# Interface edits in a minibinder against an ArsR-type protein

An arginine stands out at the binding site of the target, an HTH arsR-type domain-containing protein from Pseudomonadota: the starting 74-residue minibinder engages both its charged side chain and its backbone. All structures and binding effects described here are computed, and none is measured.

Target sequence: MKIELAASQLESLGNPTRLRLYRALVRAGVGGLPVGGLQQKLNIPASTLSHHCRKLIDAGLVTQERTGTTLICRANYKAMTSLVGYLADECCADGACEERRETAEA

Starting binder: SSKEEQIEILEEIAKTTKNKEVRELANKAIEKIRKGESIRKELRKIVEILQKDVVNSKEAQEYFADLLIVFILS

Co-folded model of the target and the binder:
């Protein structure tokens, strides 16, 4: 994962409402939540939810899919685990990765 | 404060996890936050343990969101 992607994703989460939104989607599991259920859980207007979802979708942290008459939002778990892994490694960009790679391979 | 929020999240993980190693690492991280020490090593180890189960475990997935918040606050 490159620092530019990590920075974009962290910026998308640098908002209290988007943190609550993302946490709610992760807790919903792989099936996600319909937009209406997410709106009720967060108790925010539809236009506000749409705005925040778009920010997270553009950063690659959320996906949306229409299932029948329902729009389903889901956390992108692979993107989440990559971002958490990037933060846990103190960045794999060039310097910190050598120490971690040596430890993991040894 | 951000320290209190980090501790609250880590305490919830320690209380609810069924994984003894994750519980021990969470408790160690709490102690280090109180001493003003870095918790990145403990967080890394928790992440490594949980990565094995993220797709197959709702519990692990919820902890990843919690850990992400702790990283942002740290």
């Amino acid at each position: 994962m490159k620092i530019e992607l990590a920075a974009s994703q962290l910026e998308s989460l640098g908002n209290p409402t988007r943190l609550r939104l993302y946490r709610a989607l992760v807790r919903a599991g792989v099936g996600g939540l319909p937009v209406g259920g997410l709106q009720q859980k967060l108790n925010i207007p539809a236009s506000t939810l749409s705005h925040h979802c778009r920010k997270l979708i553009d950063a690659g942290l959320v996906t949306q899919e229409r299932t029948g008459t329902t729009l389903i939002c889901r956390a992108n778990y692979k993107a989440m685990t990559s971002l958490v892994g990037y933060l846990a490694d103190e960045c794999c960009a060039d310097g910190a990765c050598e120490e971690r790679r040596e430890t993991a391979e040894a | 404060s951000s320290k209190e929020e980090q501790i609250e999240i880590l305490e919830e993980i320690a209380k609810t996890t069924k994984n003894k190693e994750v519980r021990e690492l969470a408790n160690k991280a709490i102690e280090k936050i109180r001493k003003g020490e870095s918790i990145r090593k403990e967080l890394r180890k928790i992440v490594e343990i949980l990565q094995k189960d993220v797709v197959n475990s709702k519990e692990a997935q919820e902890y990843f969101a919690d850990l992400l918040i702790v990283f942002i606050l740290s």

That arginine, Arg27, forms salt bridges with binder Glu62 and Asp66, while target Arg23 pairs with binder Glu12 and Asp66. The binder's fourth helix also covers a nonpolar surface that includes target Leu13, Met80 and Val84, and its third helix lies against target Ala88. Each candidate is made from, and compared with, the baseline, meaning the best design so far.

## 1. Arg40His and Ile72Tyr

The Arg40His/Ile72Tyr candidate, set against the starting baseline, is predicted to be a weaker binder. Binder Arg40 has no stable partner, whereas Ile72 rests on target Leu10 and Leu13. Tyrosine may be too bulky there, but the candidate cannot be placed reliably, so the cause remains open.

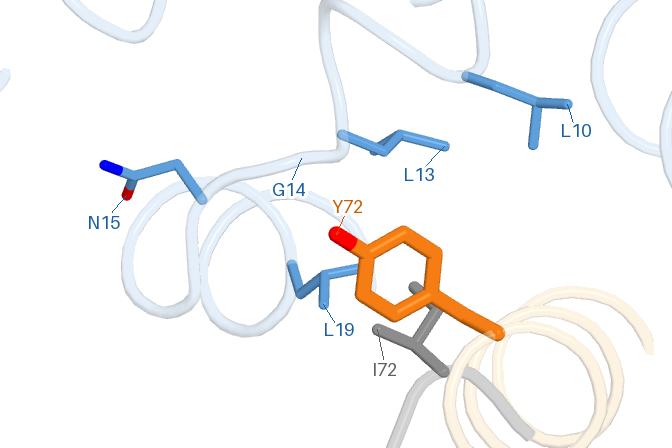
Ile72Tyr near target Leu10 and Leu13, with the old side chain gray, the new one orange and target residues blue. Dashes in these pictures mark polar contacts in a single prediction; the text follows the consensus of the predictions, so the two can differ.

## 2. Gln61Lys and Ile69Met

Gln61Lys with Ile69Met is expected to leave the binder holding the target less tightly. In the baseline, Gln61 meets target Tyr77 and Ile69 meets target Arg23. The new complex is too uncertain to show which edit matters.

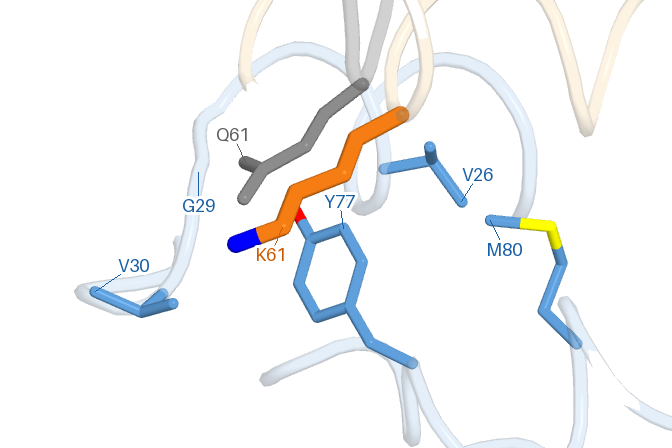
Gln61Lys near target Val26, Tyr77 and Met80.

## 3. Leu68Phe and Phe71Leu

For Leu68Phe with Phe71Leu, we expect weaker binding than the baseline's. Binder Leu68 sits among target Leu13, Leu83 and Val84, and binder Phe71 covers target Leu87 and Ala88. No dependable arrangement emerges after the swap. Since composition is unchanged, the placement of each shape probably matters.

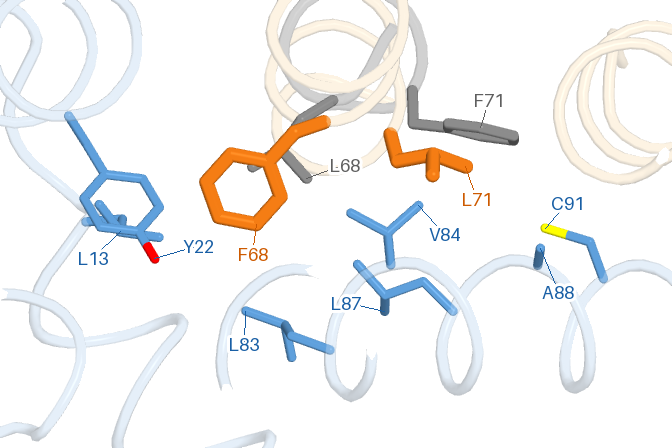
Leu68Phe and Phe71Leu near target Leu13, Val84 and Leu87.

## 4. Val55Ile and Glu62Ile

The predicted outcome for Val55Ile with Glu62Ile, relative to the baseline, is a large gain. Binder loop position 55 makes no lasting target contact with either side chain. Ile62 gives up the salt bridge to target Arg27 but still lies against that residue. Arginine's hydrocarbon stem may suit a nonpolar neighbor, and exposed salt bridges often contribute little, although an indirect effect of Ile55 is also possible. Both edits are carried forward.

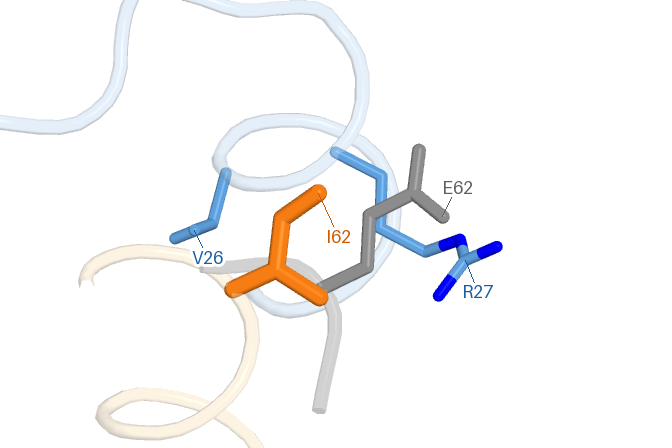
Glu62Ile beside target Val26 and Arg27.

## 5. Gln61Leu, Leu68Phe and Phe71Leu

The Gln61Leu/Leu68Phe/Phe71Leu candidate is modelled as a far weaker binder than the baseline. It repeats the leucine and phenylalanine exchange and also alters the residue facing target Tyr77. Again no trustworthy complex results, consistent with the exchange fitting poorly.

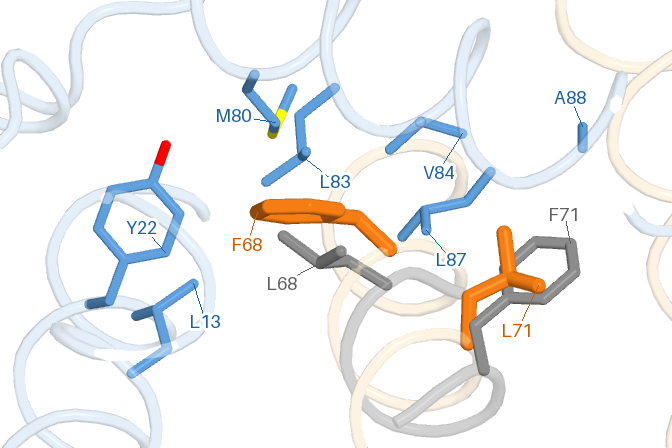
Leu68Phe and Phe71Leu near target Leu13, Leu83 and Ala88.

## 6. Arg40His, Gln61Asn and Phe64Met

Together, Arg40His, Gln61Asn and Phe64Met are predicted to tighten binding. Binder Arg40 by now touches target Cys91 and Ala96, of which histidine keeps Cys91. Asn61 stays on target Tyr77, Met64 retains target Met80 and Val84 but leaves Thr81, and binder Lys41 gains contact with target Glu99. Flexible methionine may settle more easily, but no edit can be credited alone. All three enter the baseline.

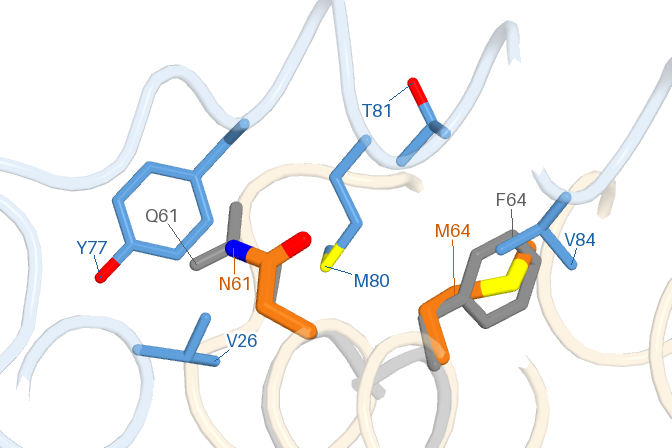
Phe64Met and Gln61Asn near target Tyr77, Met80 and Val84.

## 7. Ile69Arg and Phe71Leu

With Ile69Arg and Phe71Leu, expected binding falls far below the baseline's. Binder Ile69 lies against target Arg23, where another arginine could be repelled, and binder Phe71 spans target Leu87, Ala88 and Cys91, which leucine may cover less well. Both ideas are tentative because the candidate's position on the target is unresolved.

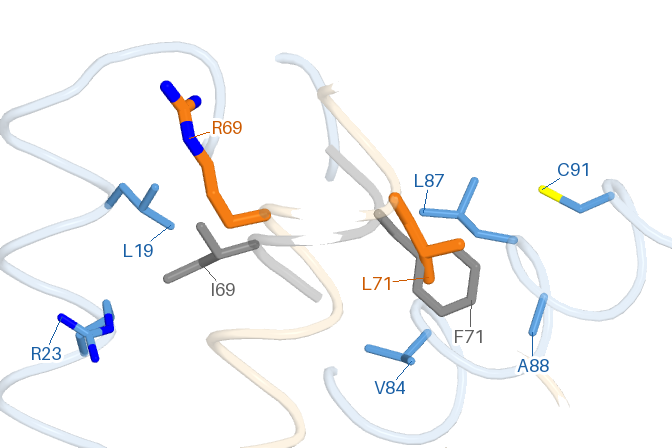
Phe71Leu and Ile69Arg near target Arg23, Leu87 and Cys91.

## 8. Gly36Phe and Leu68Met

The computed result of Gly36Phe with Leu68Met is a large loss against the baseline. Met68 keeps target Leu13 and Val84 but exchanges Leu83 for Tyr22 and Met80. The binder shifts: its Glu8 pairs with target Arg20, its Ile9 reaches target Pro16 and Leu19, and its Asp66 loses the salt bridge to target Arg27. New contacts therefore need not mean improvement. Binder position 36 stays off the interface, though replacing a loop glycine could strain the fold.

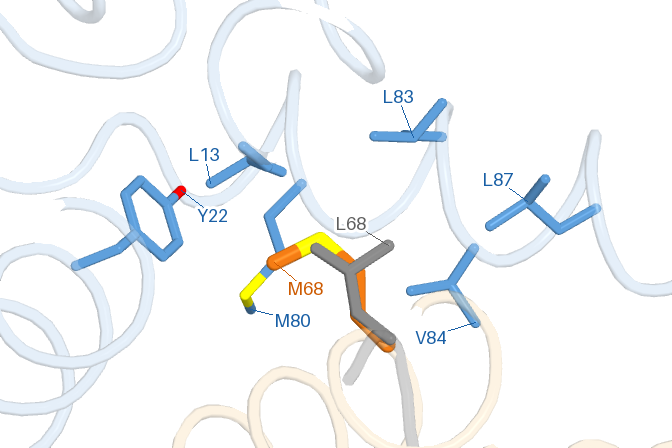
Leu68Met among target Leu13, Tyr22, Met80 and Val84.

## 9. Ile9Glu, His40Trp and Arg44Asp

Compared with the baseline, the Ile9Glu/His40Trp/Arg44Asp candidate is predicted to be a much weaker binder. Glu9 gains a salt bridge to target Arg23, and Trp40 remains on target Cys91. Asp44, however, only grazes target Ala88 and Cys92, against which the arginine rests. A short acidic side chain may suit this spot poorly, particularly with target Asp89 nearby.

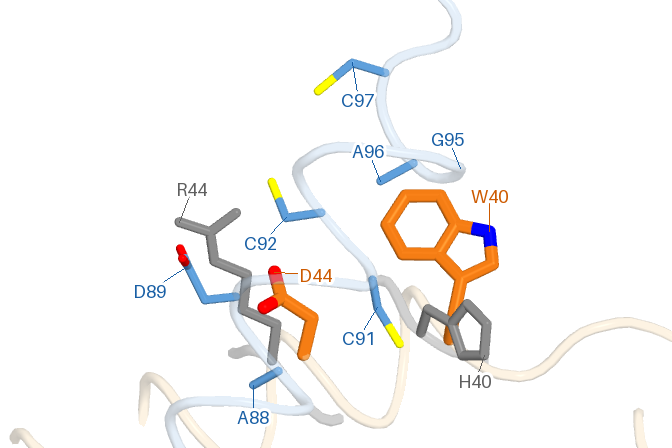
Arg44Asp and His40Trp near target Ala88, Asp89, Cys91 and Cys92.

## 10. Val22Ile and Lys41Glu

Val22Ile with Lys41Glu leaves predicted binding about as tight as before. Binder position 22 stays clear of the target. Glu41 loses the lysine's contacts with target Cys97 and Glu99 and approaches the like-charged Glu98, while binder Arg44 picks up target Cys97. These changes may offset each other, and neither edit is kept.

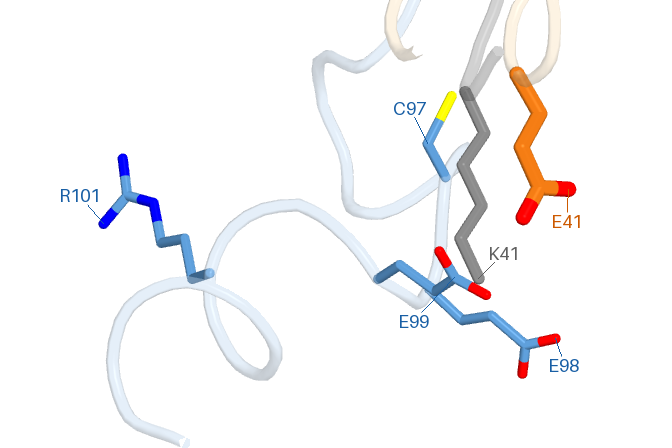
Lys41Glu near target Cys97, Glu98 and Glu99.

## 11. Ala65Phe

For Ala65Phe, we expect stronger binding than the baseline's. Alanine reaches only target Val26, whereas the ring contacts target Leu19, Tyr22, Arg23, Val26 and Met80. Binder Asp66 loses its salt bridges to target Arg23 and Arg27, and binder Ile69 parts from Arg23. Filling this largely nonpolar hollow apparently outweighs those losses. The edit joins the baseline.

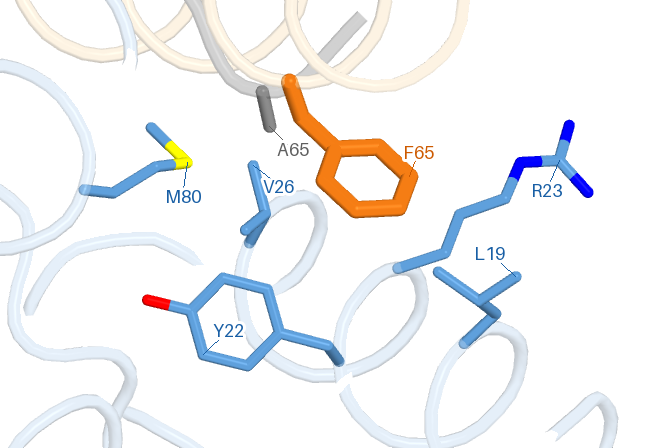
Ala65Phe among target Leu19, Tyr22, Arg23, Val26 and Met80.

## 12. Lys45Asp

The modelled outcome for Lys45Asp is essentially no change from the baseline. The lysine pairs with target Glu99 and leans on Arg100, while aspartate has no persistent partner. These contacts near the target's C terminus seem to add little. Lys45 stays.

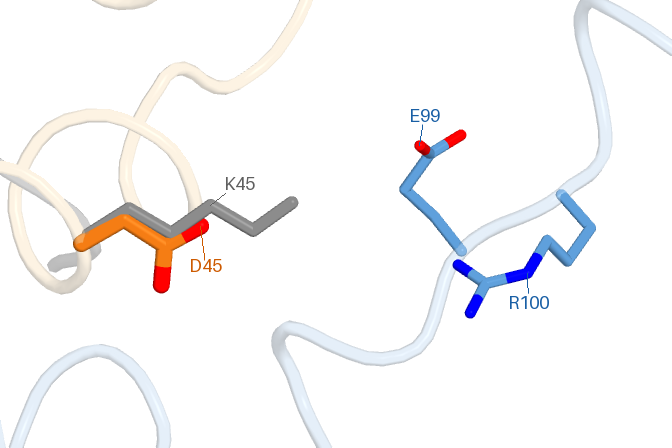
Lys45Asp near target Glu99 and Arg100.

## 13. Arg44His and Ile72Gln

The Arg44His/Ile72Gln candidate is predicted to bind about as well as the baseline. His44 preserves packing against target Ala88 and Cys92 and replaces the salt bridge to Asp89 with a hydrogen bond. Gln72 still touches target Leu10, and binder Ile69 gains target Leu19. Each replacement plausibly does its predecessor's job, but neither is adopted.

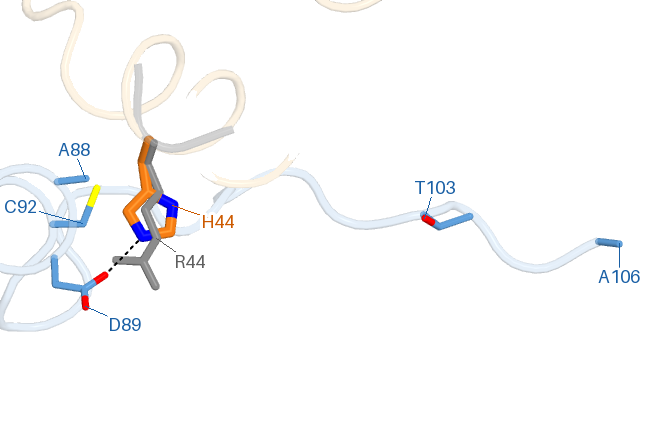
Arg44His near target Ala88, Asp89 and Cys92.

## 14. Arg44Leu

Arg44Leu is expected to leave the binder attached far less tightly. Leucine keeps target Cys92 but loses Ala88 and the salt bridge to Asp89, and binder His40 loses its hydrogen bond to the backbone of target Cys91. Given that histidine is tolerated, position 44 appears to need packing together with a polar group.

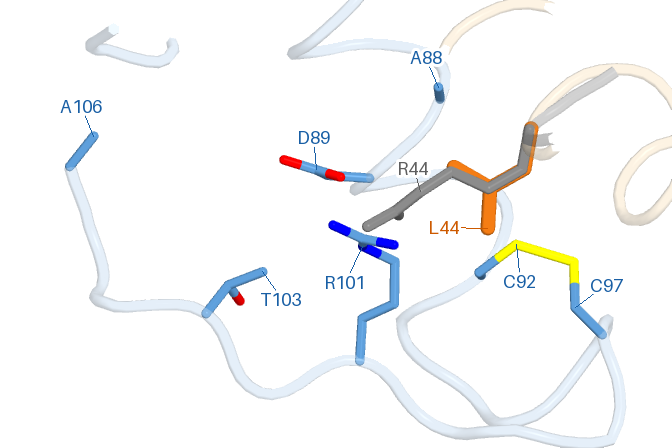
Arg44Leu near target Ala88, Asp89 and Cys92.

## 15. Lys41Asn, Ile62Leu and Phe71Leu

For Lys41Asn, Ile62Leu and Phe71Leu together, we expect much weaker binding than the baseline's. Asn41 keeps target Cys97 but drops Glu99, Leu62 adds target Val26 to Arg27, and binder Gln51 reaches target Thr81. Leu71 holds target Leu87 and Ala88 but loses Val84 and Cys91. The missing ring is a likely cause, since every candidate with Phe71Leu fares worse, although always alongside other edits.

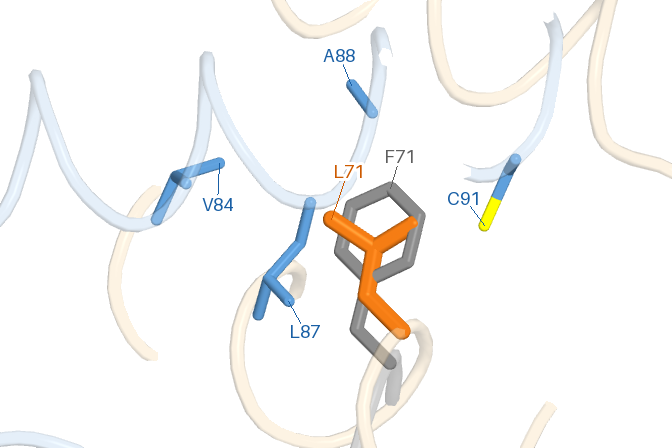
Phe71Leu near target Val84, Leu87, Ala88 and Cys91.

## 16. His40Gly and Lys41Glu

Relative to the baseline, the predicted effect of His40Gly with Lys41Glu is roughly neutral. Gly40 forfeits the hydrogen bond and most of the packing with target Cys91. Glu41 retains target Cys97, loses Glu99 and sits near the acidic Glu98. Both binder positions appear permissive, and the baseline stands.

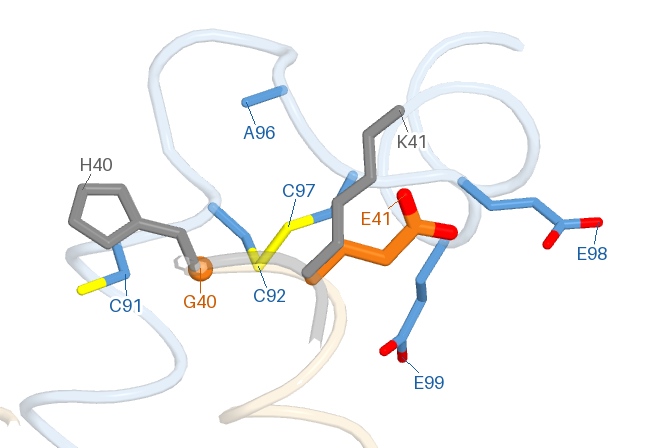
Lys41Glu and His40Gly near target Cys91, Cys97 and Glu98.

## 17. Lys58Leu and Ile72Met

The Lys58Leu/Ile72Met candidate is computed to be a stronger binder than the baseline. Binder Lys58 rests on target Arg27, whereas leucine only skims that area. Met72 touches target Leu13 as well as Leu10, the isoleucine's only partner in this baseline. Methionine's longer reach is a plausible explanation, though the edits are not separated. Both are carried forward.

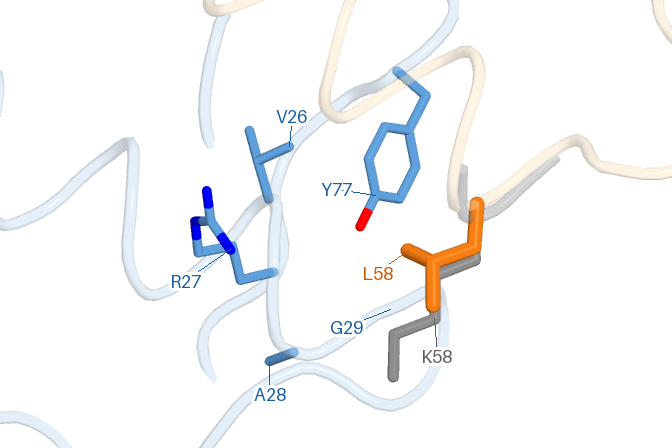
Lys58Leu near target Val26, Arg27, Gly29 and Tyr77.

## 18. His40Gly

His40Gly alone is predicted to leave binding about as tight as the baseline's. Histidine packs against target Cys91 and hydrogen bonds to its backbone, while glycine merely brushes target Cys91, Cys92 and Cys97. The histidine's contacts thus seem dispensable, but the baseline is unchanged.

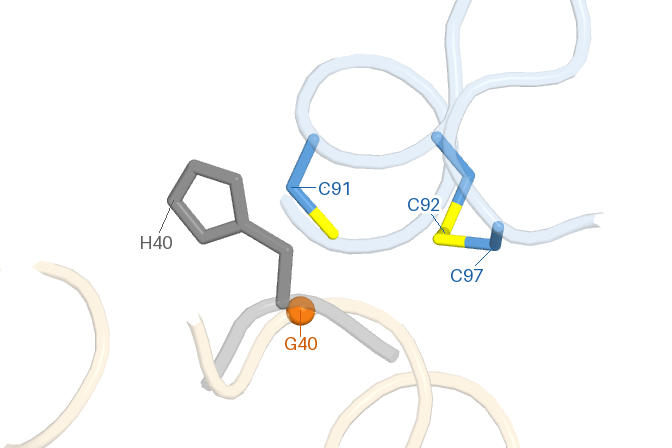
His40Gly near target Cys91, Cys92 and Cys97.

## 19. Leu58Arg and Ile62Phe

The expected outcome for Leu58Arg with Ile62Phe is a loss against the baseline. Arg58 gains a hydrogen bond to the backbone of target Arg27, and Phe62 contacts target Val26 as well as Arg27. These contacts do not explain the decline, and neither edit is kept.

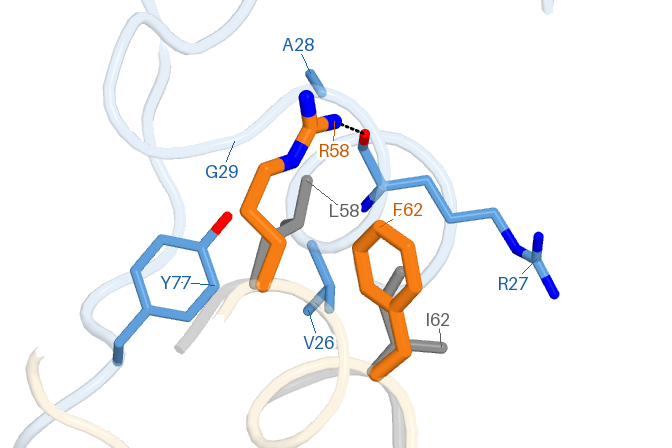
Leu58Arg and Ile62Phe near target Val26 and Arg27.

## Final design

The best design is candidate 17, predicted to bind far more strongly than the start through a confidently modelled interface. It carries Arg40His, Val55Ile, Lys58Leu, Gln61Asn, Glu62Ile, Phe64Met, Ala65Phe and Ile72Met.

Final binder: SSKEEQIEILEEIAKTTKNKEVRELANKAIEKIRKGESIHKELRKIVEILQKDVINSLEANIYMFDLLIVFMLS

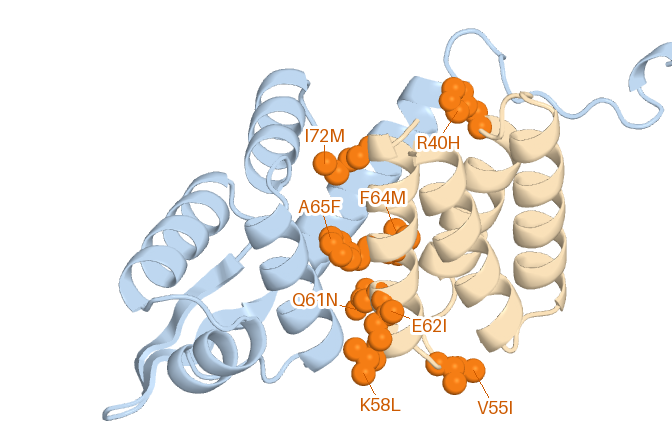
The final complex, with the target pale blue, the binder pale orange and side chains that differ from the start as orange spheres.

## What the target wants from a binder

The predictions favor a closely fitted nonpolar face on the binder's fourth helix. The clearest case is phenylalanine at 65, amid target Leu19, Tyr22, Arg23, Val26 and Met80. Evidence from combined edits supports isoleucine at 62 against target Arg27, methionine at 64 over target Val84, leucine at 68 between target Leu13 and Leu83, phenylalanine at 71 over target Leu87, and methionine at 72 reaching target Leu10 and Leu13.

On the third helix, they favor a sizeable polar residue at 44, arginine or histidine, lying against target Ala88 and Cys92. Pairing with target Asp89 may help, although the final model lacks that salt bridge. Binder positions 40, 41 and 45 are more forgiving.

The predictions argue against leucine at 44 and, less directly, against aspartate at 44, arginine at 69, tyrosine at 72 and the tested replacements of binder Leu68 and Phe71. Salt bridges to target Arg23 and Arg27 appear worth giving up when better nonpolar packing takes their place.